# Variants of a nanobody against an MmcQ/YjbR family protein

The target is an MmcQ/YjbR family DNA-binding protein from Micromonosporaceae.

Target sequence: MVSPETVSSIALSLPGAHQSAHFDVTDFRVSNKIFCTLPKPGVMGMRIDVAEQAALISEDPATFSAPDNRYGQSGWTFVELATVDPAQLRELITDAWRRLASKKLQAELDEAAAS

Starting nanobody, numbered sequentially along the chain: QVQLVESGGGLVQPGGSLRLSCAASGFESEGIEIYEMGWFRQAPGQGLEAVAAIILITGTTYYADSVKGRFTISRDNSKNTLYLQMNSLRAEDTAVYYCAAVSFDSSGGDGLFDYWGQGTLVTVSS

Computed backbone of the complex, before any changes:
């Protein structure tokens, strides 16, 4: 079980990330591009590579789903916060951020992690 | 080349109804993927007020408390057209109504919508 506060903490820990909202729909952005959202209670959304999206849904359909529209076909994925593994979620959020973040911001994260 | 064009405004008596339309064009040809669309309004001498919004991915809708139960936002899934059905209109609904959109690649920040129409006037007068 993951709270929306935990999602916010993970997202905002990433270099260059900031929170925005329209009405009461929260989103998280890097370089003003949305990498994940909280579109309704108990659910978050993010774009995942289509092959990975299919694997996640196949392996854990209670946790991962896609809208039945062109956005789902292009990788937009819903995550059920009540059932998602927190470590898996952190990895997925980080990957979504990395797809949009500049090389400089990615280097900042990589240097902080020090391998 | 990207445009939002509102229509359907006009003069109506209190308790009446109007349906606003917003035609979106140029977004697909410019490679712009819209995340959210909404209706905003500005009454004479007032600031801009958010009225209703829809997340295109989920179909999830949001309404200002002042219009909840009276206004309905919707869209045509096969068209780039947003609607606002306004019922039980009141004098305080008098305003210029704007259609707005934000893309996944928004540059606006601060939760602002990036794309705006020119507005359509709704006058509710007894």
């Amino acid at each position: 079980m993951v709270s929306p506060e935990t999602v916010s903490s993970i997202a905002l820990s990433l270099p260059g990330a900031h929170q925005s909202a329209h009405f009461d729909v929260t989103d998280f952005r890097v370089s003003n591009k949305i990498f994940c959202t909280l579109p309704k209670p108990g659910v978050m959304g993010m774009r995942i590579d289509v092959a990975e999206q299919a694997a996640l849904i196949s392996e854990d359909p209670a946790t991962f789903s896609a809208p039945d529209n062109r956005y789902g076909q292009s990788g937009w994925t819903f995550v059920e916060l009540a059932t998602v593994d927190p470590a898996q979620l952190r990895e997925l959020i980080t990957d979504a951020w990395r797809r949009l973040a500049s090389k400089k911001l990615q280097a900042e994260l990589d240097e902080a992690a020090a391998s | 080349q990207v445009q939002l064009v509102e229509s359907g405004g006009g003069l109506v008596q209190p308790g009446g109804s109007l349906r606003l339309s917003c035609a979106a064009s140029g977004f697909e040809s410019e490679g712009i993927e819209i995340y959210e669309m909404g209706w905003f309004r500005q009454a004479p001498g007032q600031g801009l007020e958010a009225v209703a919004a829809i997340i295109l991915i989920t179909g999830t809708t949001y309404y200002a408390d002042s219009v909840k139960g009276r206004f309905t936002i919707s869209r045509d899934n096969s068209k780039n057209t947003l609607y606002l059905q306004m019922n039980s209109l009141r004098a305080e609904d008098t305003a210029v109504y704007y259609c707005a959109a934000v893309s996944f690649d928004s540059s606006g920040g601060d939760g602002l919508f990036d794309y705006w129409g020119q507005g359509t006037l709704v006058t509710v007068s007894s």

All the structures and binding effects here are predicted by computer, not measured in a laboratory.

1. In this model, I57→W together with F113→Q appears to leave the binder worse at binding the target. In the starting design, I57 in CDR2 nestles among the target's P67, Y71, W76 and F78, while F113 in CDR3 rests against target H22. The mutant cannot be placed reliably on the target. Tryptophan may be too bulky, or glutamine a poor substitute for an aromatic ring, but we cannot separate the two effects. The starting design remains the current lead.

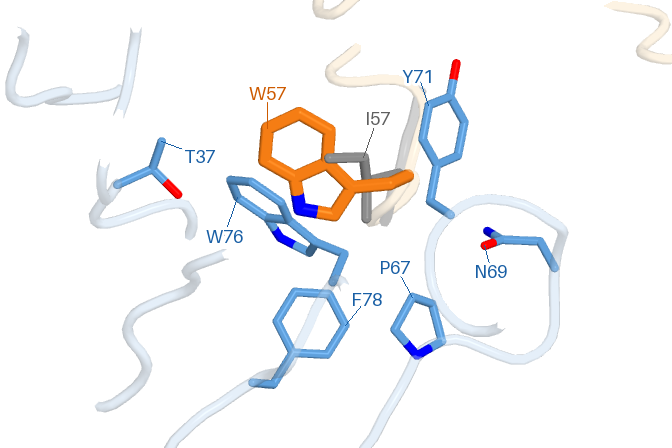
I57→W laid onto the earlier design's pose, with the old side chain in gray, the new one in orange, and target residues including P67, Y71, W76 and F78 in blue. Dashes in these pictures mark polar contacts in a single prediction; a bond that most other predictions lack is treated as absent in the text.

2. If A53→I is introduced into the binder, binding is predicted to weaken. A53 in CDR2 lies against the target's F23, and with isoleucine there is no trustworthy structure to inspect. Both side chains are nonpolar, so the likely problem is size: a methyl group fits where a branched chain may not. We keep alanine.

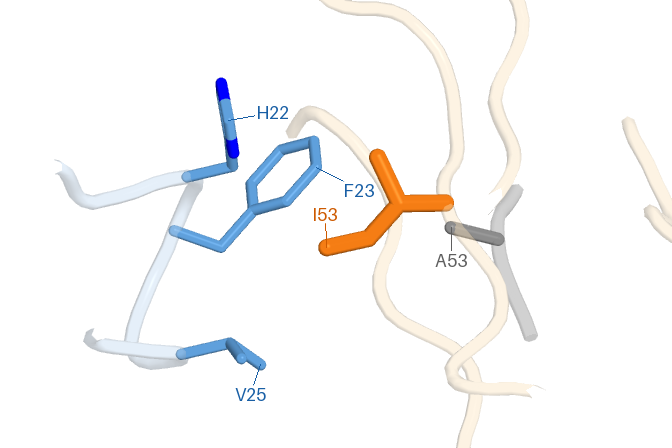
A53→I, with target residues H22, F23 and V25.

3. Next is I57→D, and the result is a looser predicted binder than the current lead. The model settles on no dependable arrangement. Aspartate would bring a negative charge into the largely aromatic patch around target Y71, W76 and F78, where shedding its water should be costly. This CDR2 position seems to suit a moderately sized hydrophobic residue, and isoleucine stays.

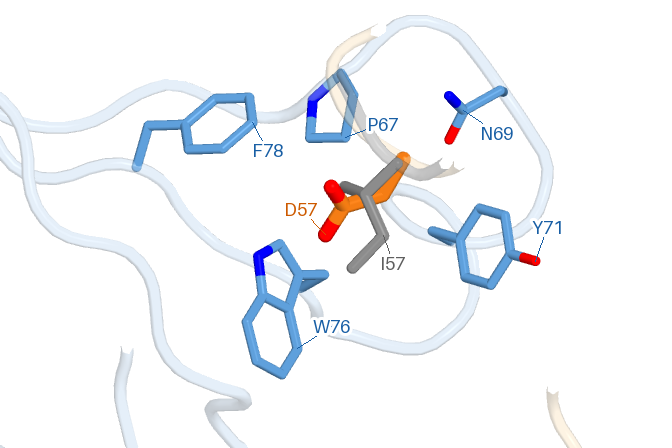
I57→D laid onto the earlier design's pose, with target residues P67, N69, Y71, W76 and F78.

4. The binder with Y35→L and G108→P is a weaker predicted hit than the current lead. Y35 in CDR1 lies against the target's I34 and T37, whereas G108 in CDR3 only grazes target N32. The mutant's placement is uncertain. Leucine may cover less surface than tyrosine, and proline may restrict a loop that needs glycine's flexibility. Either could be responsible, and neither is kept.

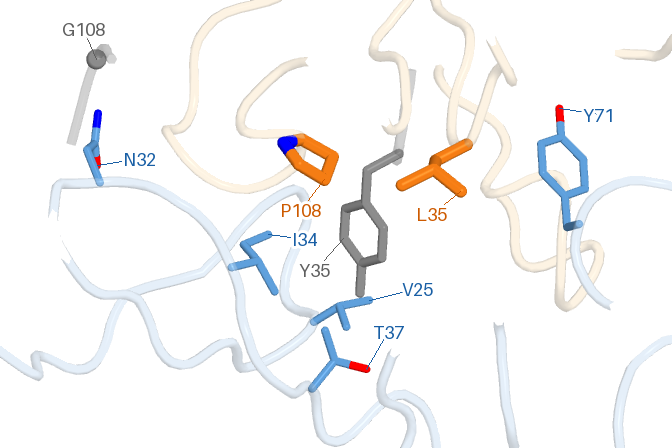
Y35→L and G108→P, with target residues including N32, I34 and T37.

5. In this model, E33→I appears to make the binder worse at binding the target. E33 in CDR1 forms a salt bridge with target R47 and leans on target Y71. No convincing complex emerges for the mutant, but isoleucine cannot pair with arginine's positive charge, which plausibly explains the loss. Glutamate stays.

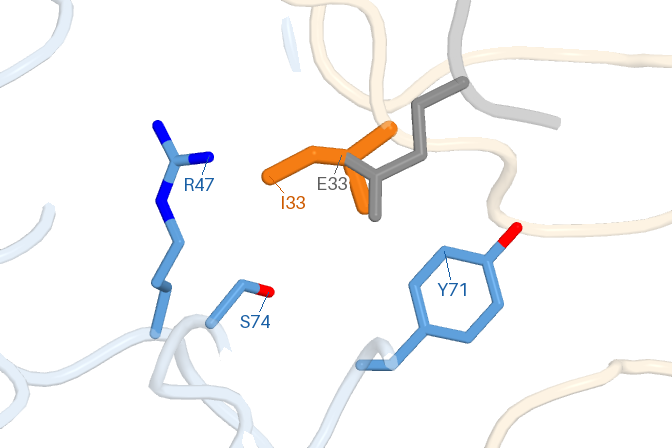
E33→I, with target residues R47, Y71 and S74.

6. If we introduce I55→F, binding is predicted to improve greatly. Isoleucine at this CDR2 position reaches only the target's V25, while phenylalanine also meets H22 and F23. Elsewhere, binder D110 gains contact with target S20, and binder Y62 loses contact with V25. The broad ring probably fills space beside the target's rings that isoleucine leaves open. This mutant becomes the current lead.

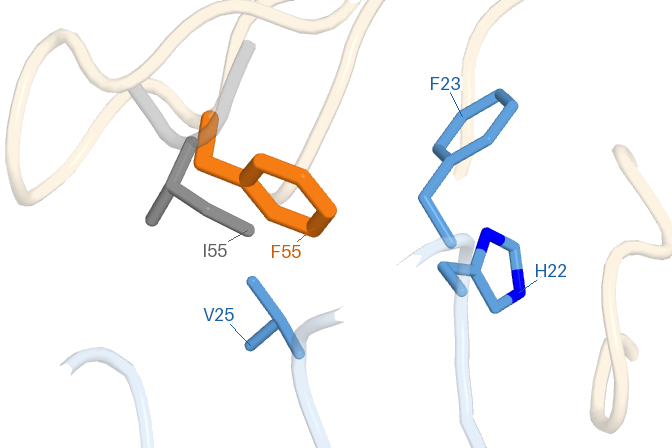
I55→F, with target residues H22, F23 and V25.

7. Now we evaluate Y35→R, and the result is a far looser predicted binder than the current lead. Arginine still touches target I34, but loses T37 and sits near the target's positive R29. In CDR3, binder S107 and G108 gain backbone hydrogen bonds to target N32, but V102 leaves target H22, and F104 loses its packing and backbone hydrogen bond with target I34. Charge repulsion and a disturbed loop probably both contribute, and we retain tyrosine.

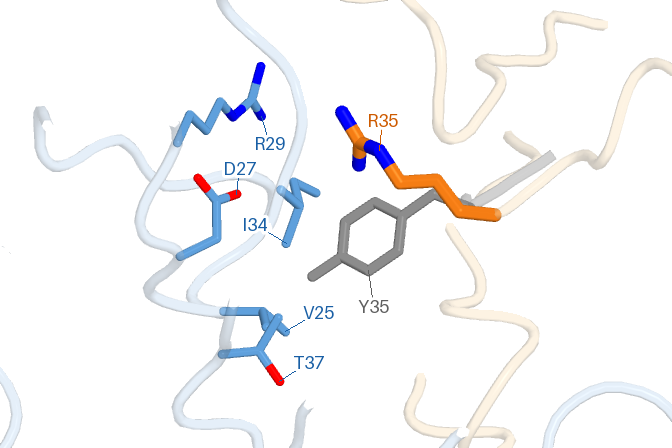
Y35→R, with target residues including R29, I34 and T37.

8. The binder with F104→W is predicted to be a much weaker hit than the current lead. F104 in CDR3 contacts the target's I34, Y71 and W76, and its backbone forms a hydrogen bond with that of target I34. Tryptophan loses that bond and the Y71 contact. Binder Y35 also trades target T37 for a hydrogen bond to D27, and binder G108 loses one to target R29. The larger ring may push the backbones out of alignment, and the change is dropped.

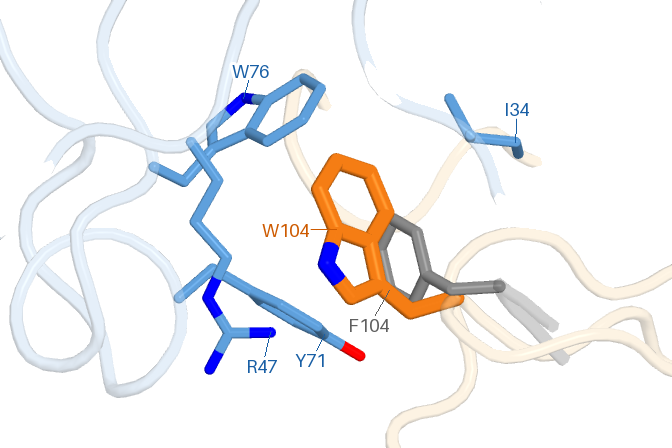
F104→W, with target residues I34, R47, Y71 and W76.

9. In this model, A53→Y appears to leave the binder far worse at binding. Tyrosine still touches target F23, but the binder's F55 and Y62 both lose that residue, and F55 also loses target H22. A new hydrogen bond from binder D110 to the F23 backbone evidently does not compensate. As with isoleucine, the likely trouble is bulk, here crowding out the neighbors. Alanine stays.

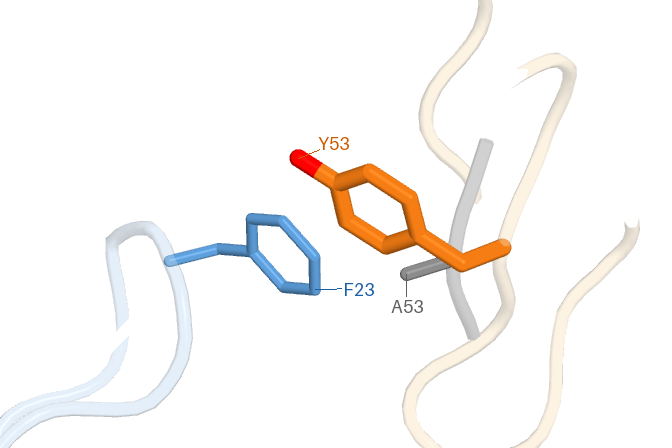
A53→Y, with target residue F23.

10. If F104→L and S106→K are introduced together, binding is expected to improve. Leucine preserves the backbone hydrogen bond with target I34 and the packing against I34 and W76, although both it and binder E33 now lack contact with target Y71. Further along CDR3, serine only brushes target R29 and N32, and lysine only N32. These contacts do not explain the gain, and neither change can be credited alone. Both go into the current lead.

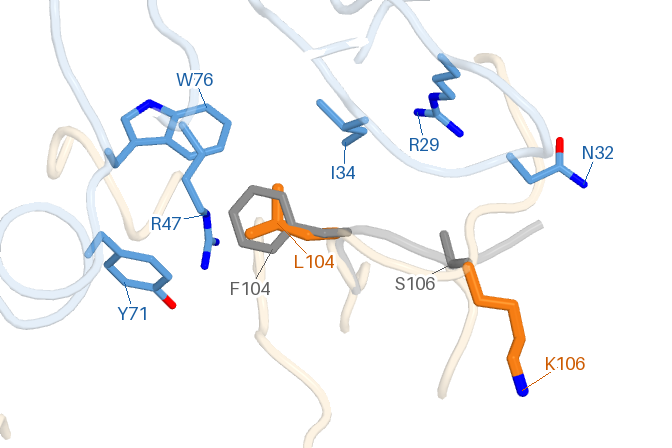
F104→L and S106→K, with target residues including R29, N32, I34 and W76.

11. The change under evaluation is E36→I, and it gives a tighter predicted binder than the current lead. Glutamate in CDR1 both touches target H22 and forms a hydrogen bond with it, while isoleucine keeps only the packing. The backbones of binder L56 and S103 gain hydrogen bonds to target N69 and R29, respectively, and binder L104 loses target W76. Burying a charge here may cost more than its hydrogen bond repays. We carry isoleucine forward.

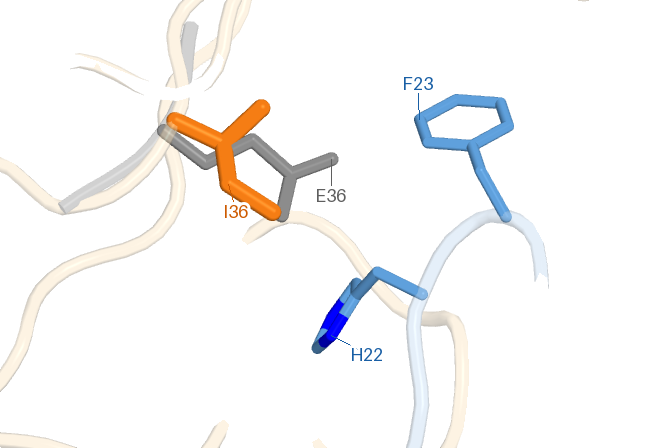
E36→I, with target residues H22 and F23.

12. With F55→D, the binder is a weaker predicted hit than the current lead. Phenylalanine spans the target's H22, F23 and V25, whereas aspartate scarcely reaches V25 and P39. Among other shifts, binder I36 moves from target H22 to V25, and binder L56 loses its bond to target N69. A short, charged side chain seems unable to cover this largely nonpolar surface, so phenylalanine stays.

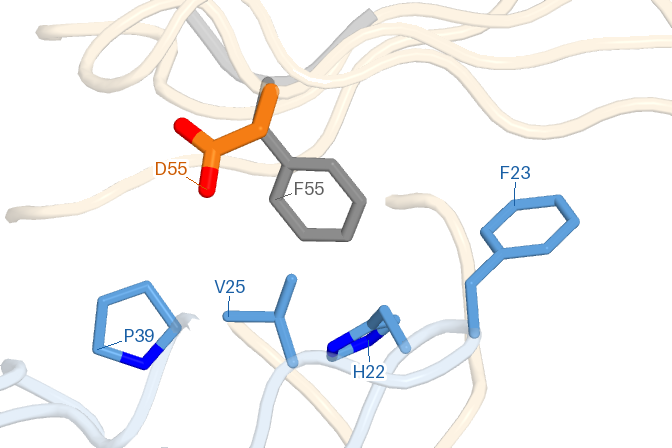
F55→D, with target residues H22, F23, V25 and P39.

13. In this model, I36→L appears to leave the binder no better or worse at binding. Leucine keeps the contact with target H22 and adds F23, while the hydrogen bond from binder L56 to target N69 disappears. The position seems to accept either of these similarly sized nonpolar residues. The current lead keeps isoleucine.

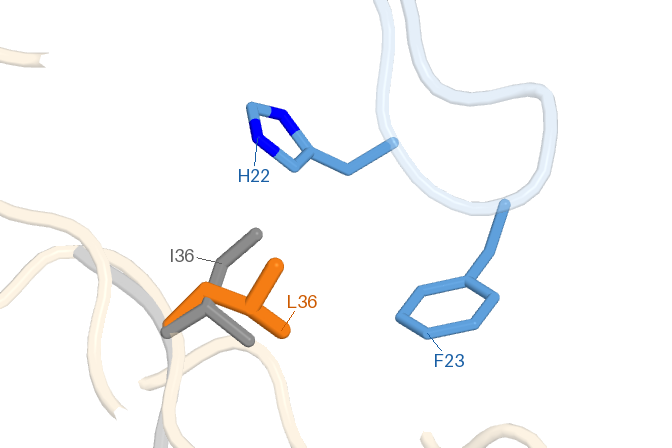
I36→L, with target residues H22 and F23.

14. If we introduce D105→Y, predicted binding stays about the same. Aspartate in CDR3 makes only glancing contact with target N32 and K33. Tyrosine lies against the target's K33 and L100 and forms a hydrogen bond with R47, and binder L104 regains target W76. However, binder S103 and D110 lose their hydrogen bonds to target R29 and A21, respectively. The gains and losses may cancel, and the change is not adopted.

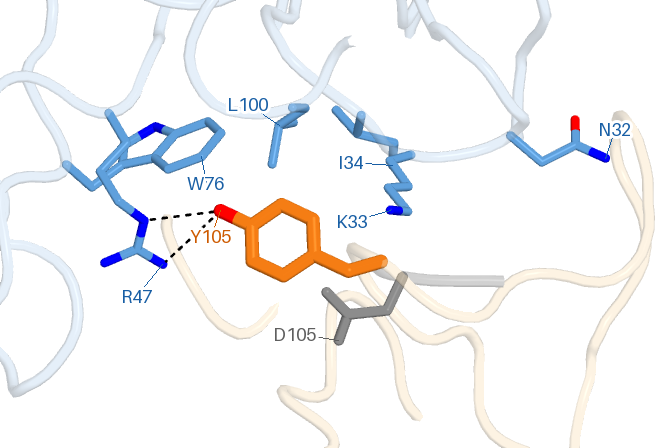
D105→Y, with target residues including N32, K33, R47 and L100.

15. We turn to Y62→I, and the result is predicted to bind about as tightly as the current lead. Either side chain at this CDR2 position touches target F23. Binder L104 picks up target W76, while binder F55 loses target H22. Nonpolar contact apparently suffices at 62, without a ring, but offers no advantage, so tyrosine stays.

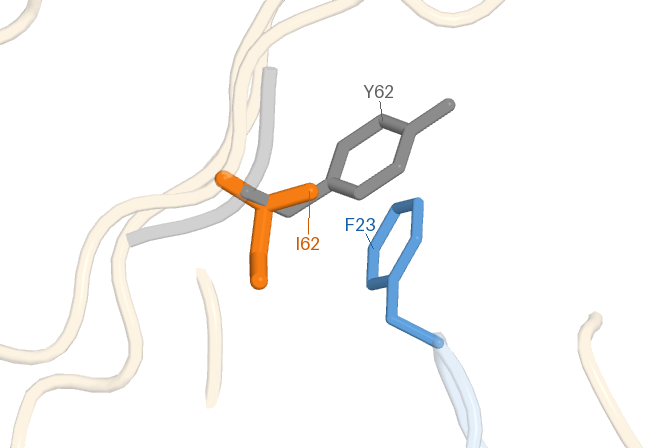
Y62→I, with target residue F23.

The best design overall carries E36→I, I55→F, F104→L and S106→K. It is predicted to bind far better than the starting nanobody, and its interface is modelled with confidence.

Final sequence: QVQLVESGGGLVQPGGSLRLSCAASGFESEGIEIYIMGWFRQAPGQGLEAVAAIFLITGTTYYADSVKGRFTISRDNSKNTLYLQMNSLRAEDTAVYYCAAVSLDKSGGDGLFDYWGQGTLVTVSS

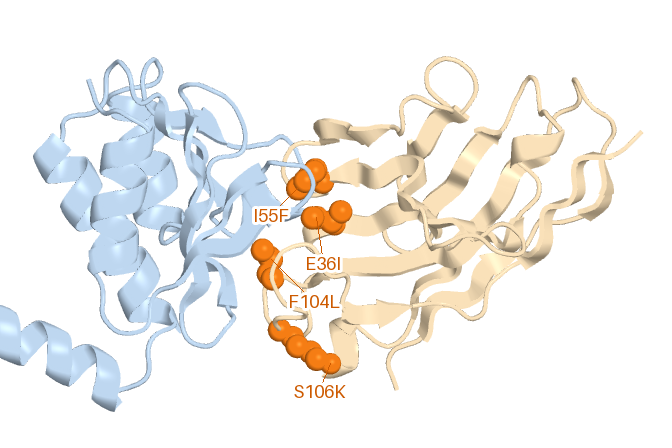
The whole final complex, with the target in pale blue, the binder in pale orange and the side chains that differ from the start as orange spheres.

So what does this target want from a binder? Around its H22, F23 and V25, the predictions favor a closely fitted nonpolar surface: phenylalanine at binder position 55, isoleucine or leucine at 36, a small alanine at 53, and tyrosine or isoleucine at 62. Binder V102 and F113 complete that surface, though neither is tested alone. Against the target's Y71, W76 and F78, the favored residue is isoleucine at 57.

The predictions also favor glutamate at 33 to pair with target R47, and tyrosine at 35 against target I34 and T37. At 104, they favor a hydrophobic residue that preserves the backbone hydrogen bond with target I34, and leucine accompanied by lysine at 106 fares best. They argue against extra bulk at 53 or 104, a negative charge at 55 or 57, and a positive charge at 35, beside the target's R29.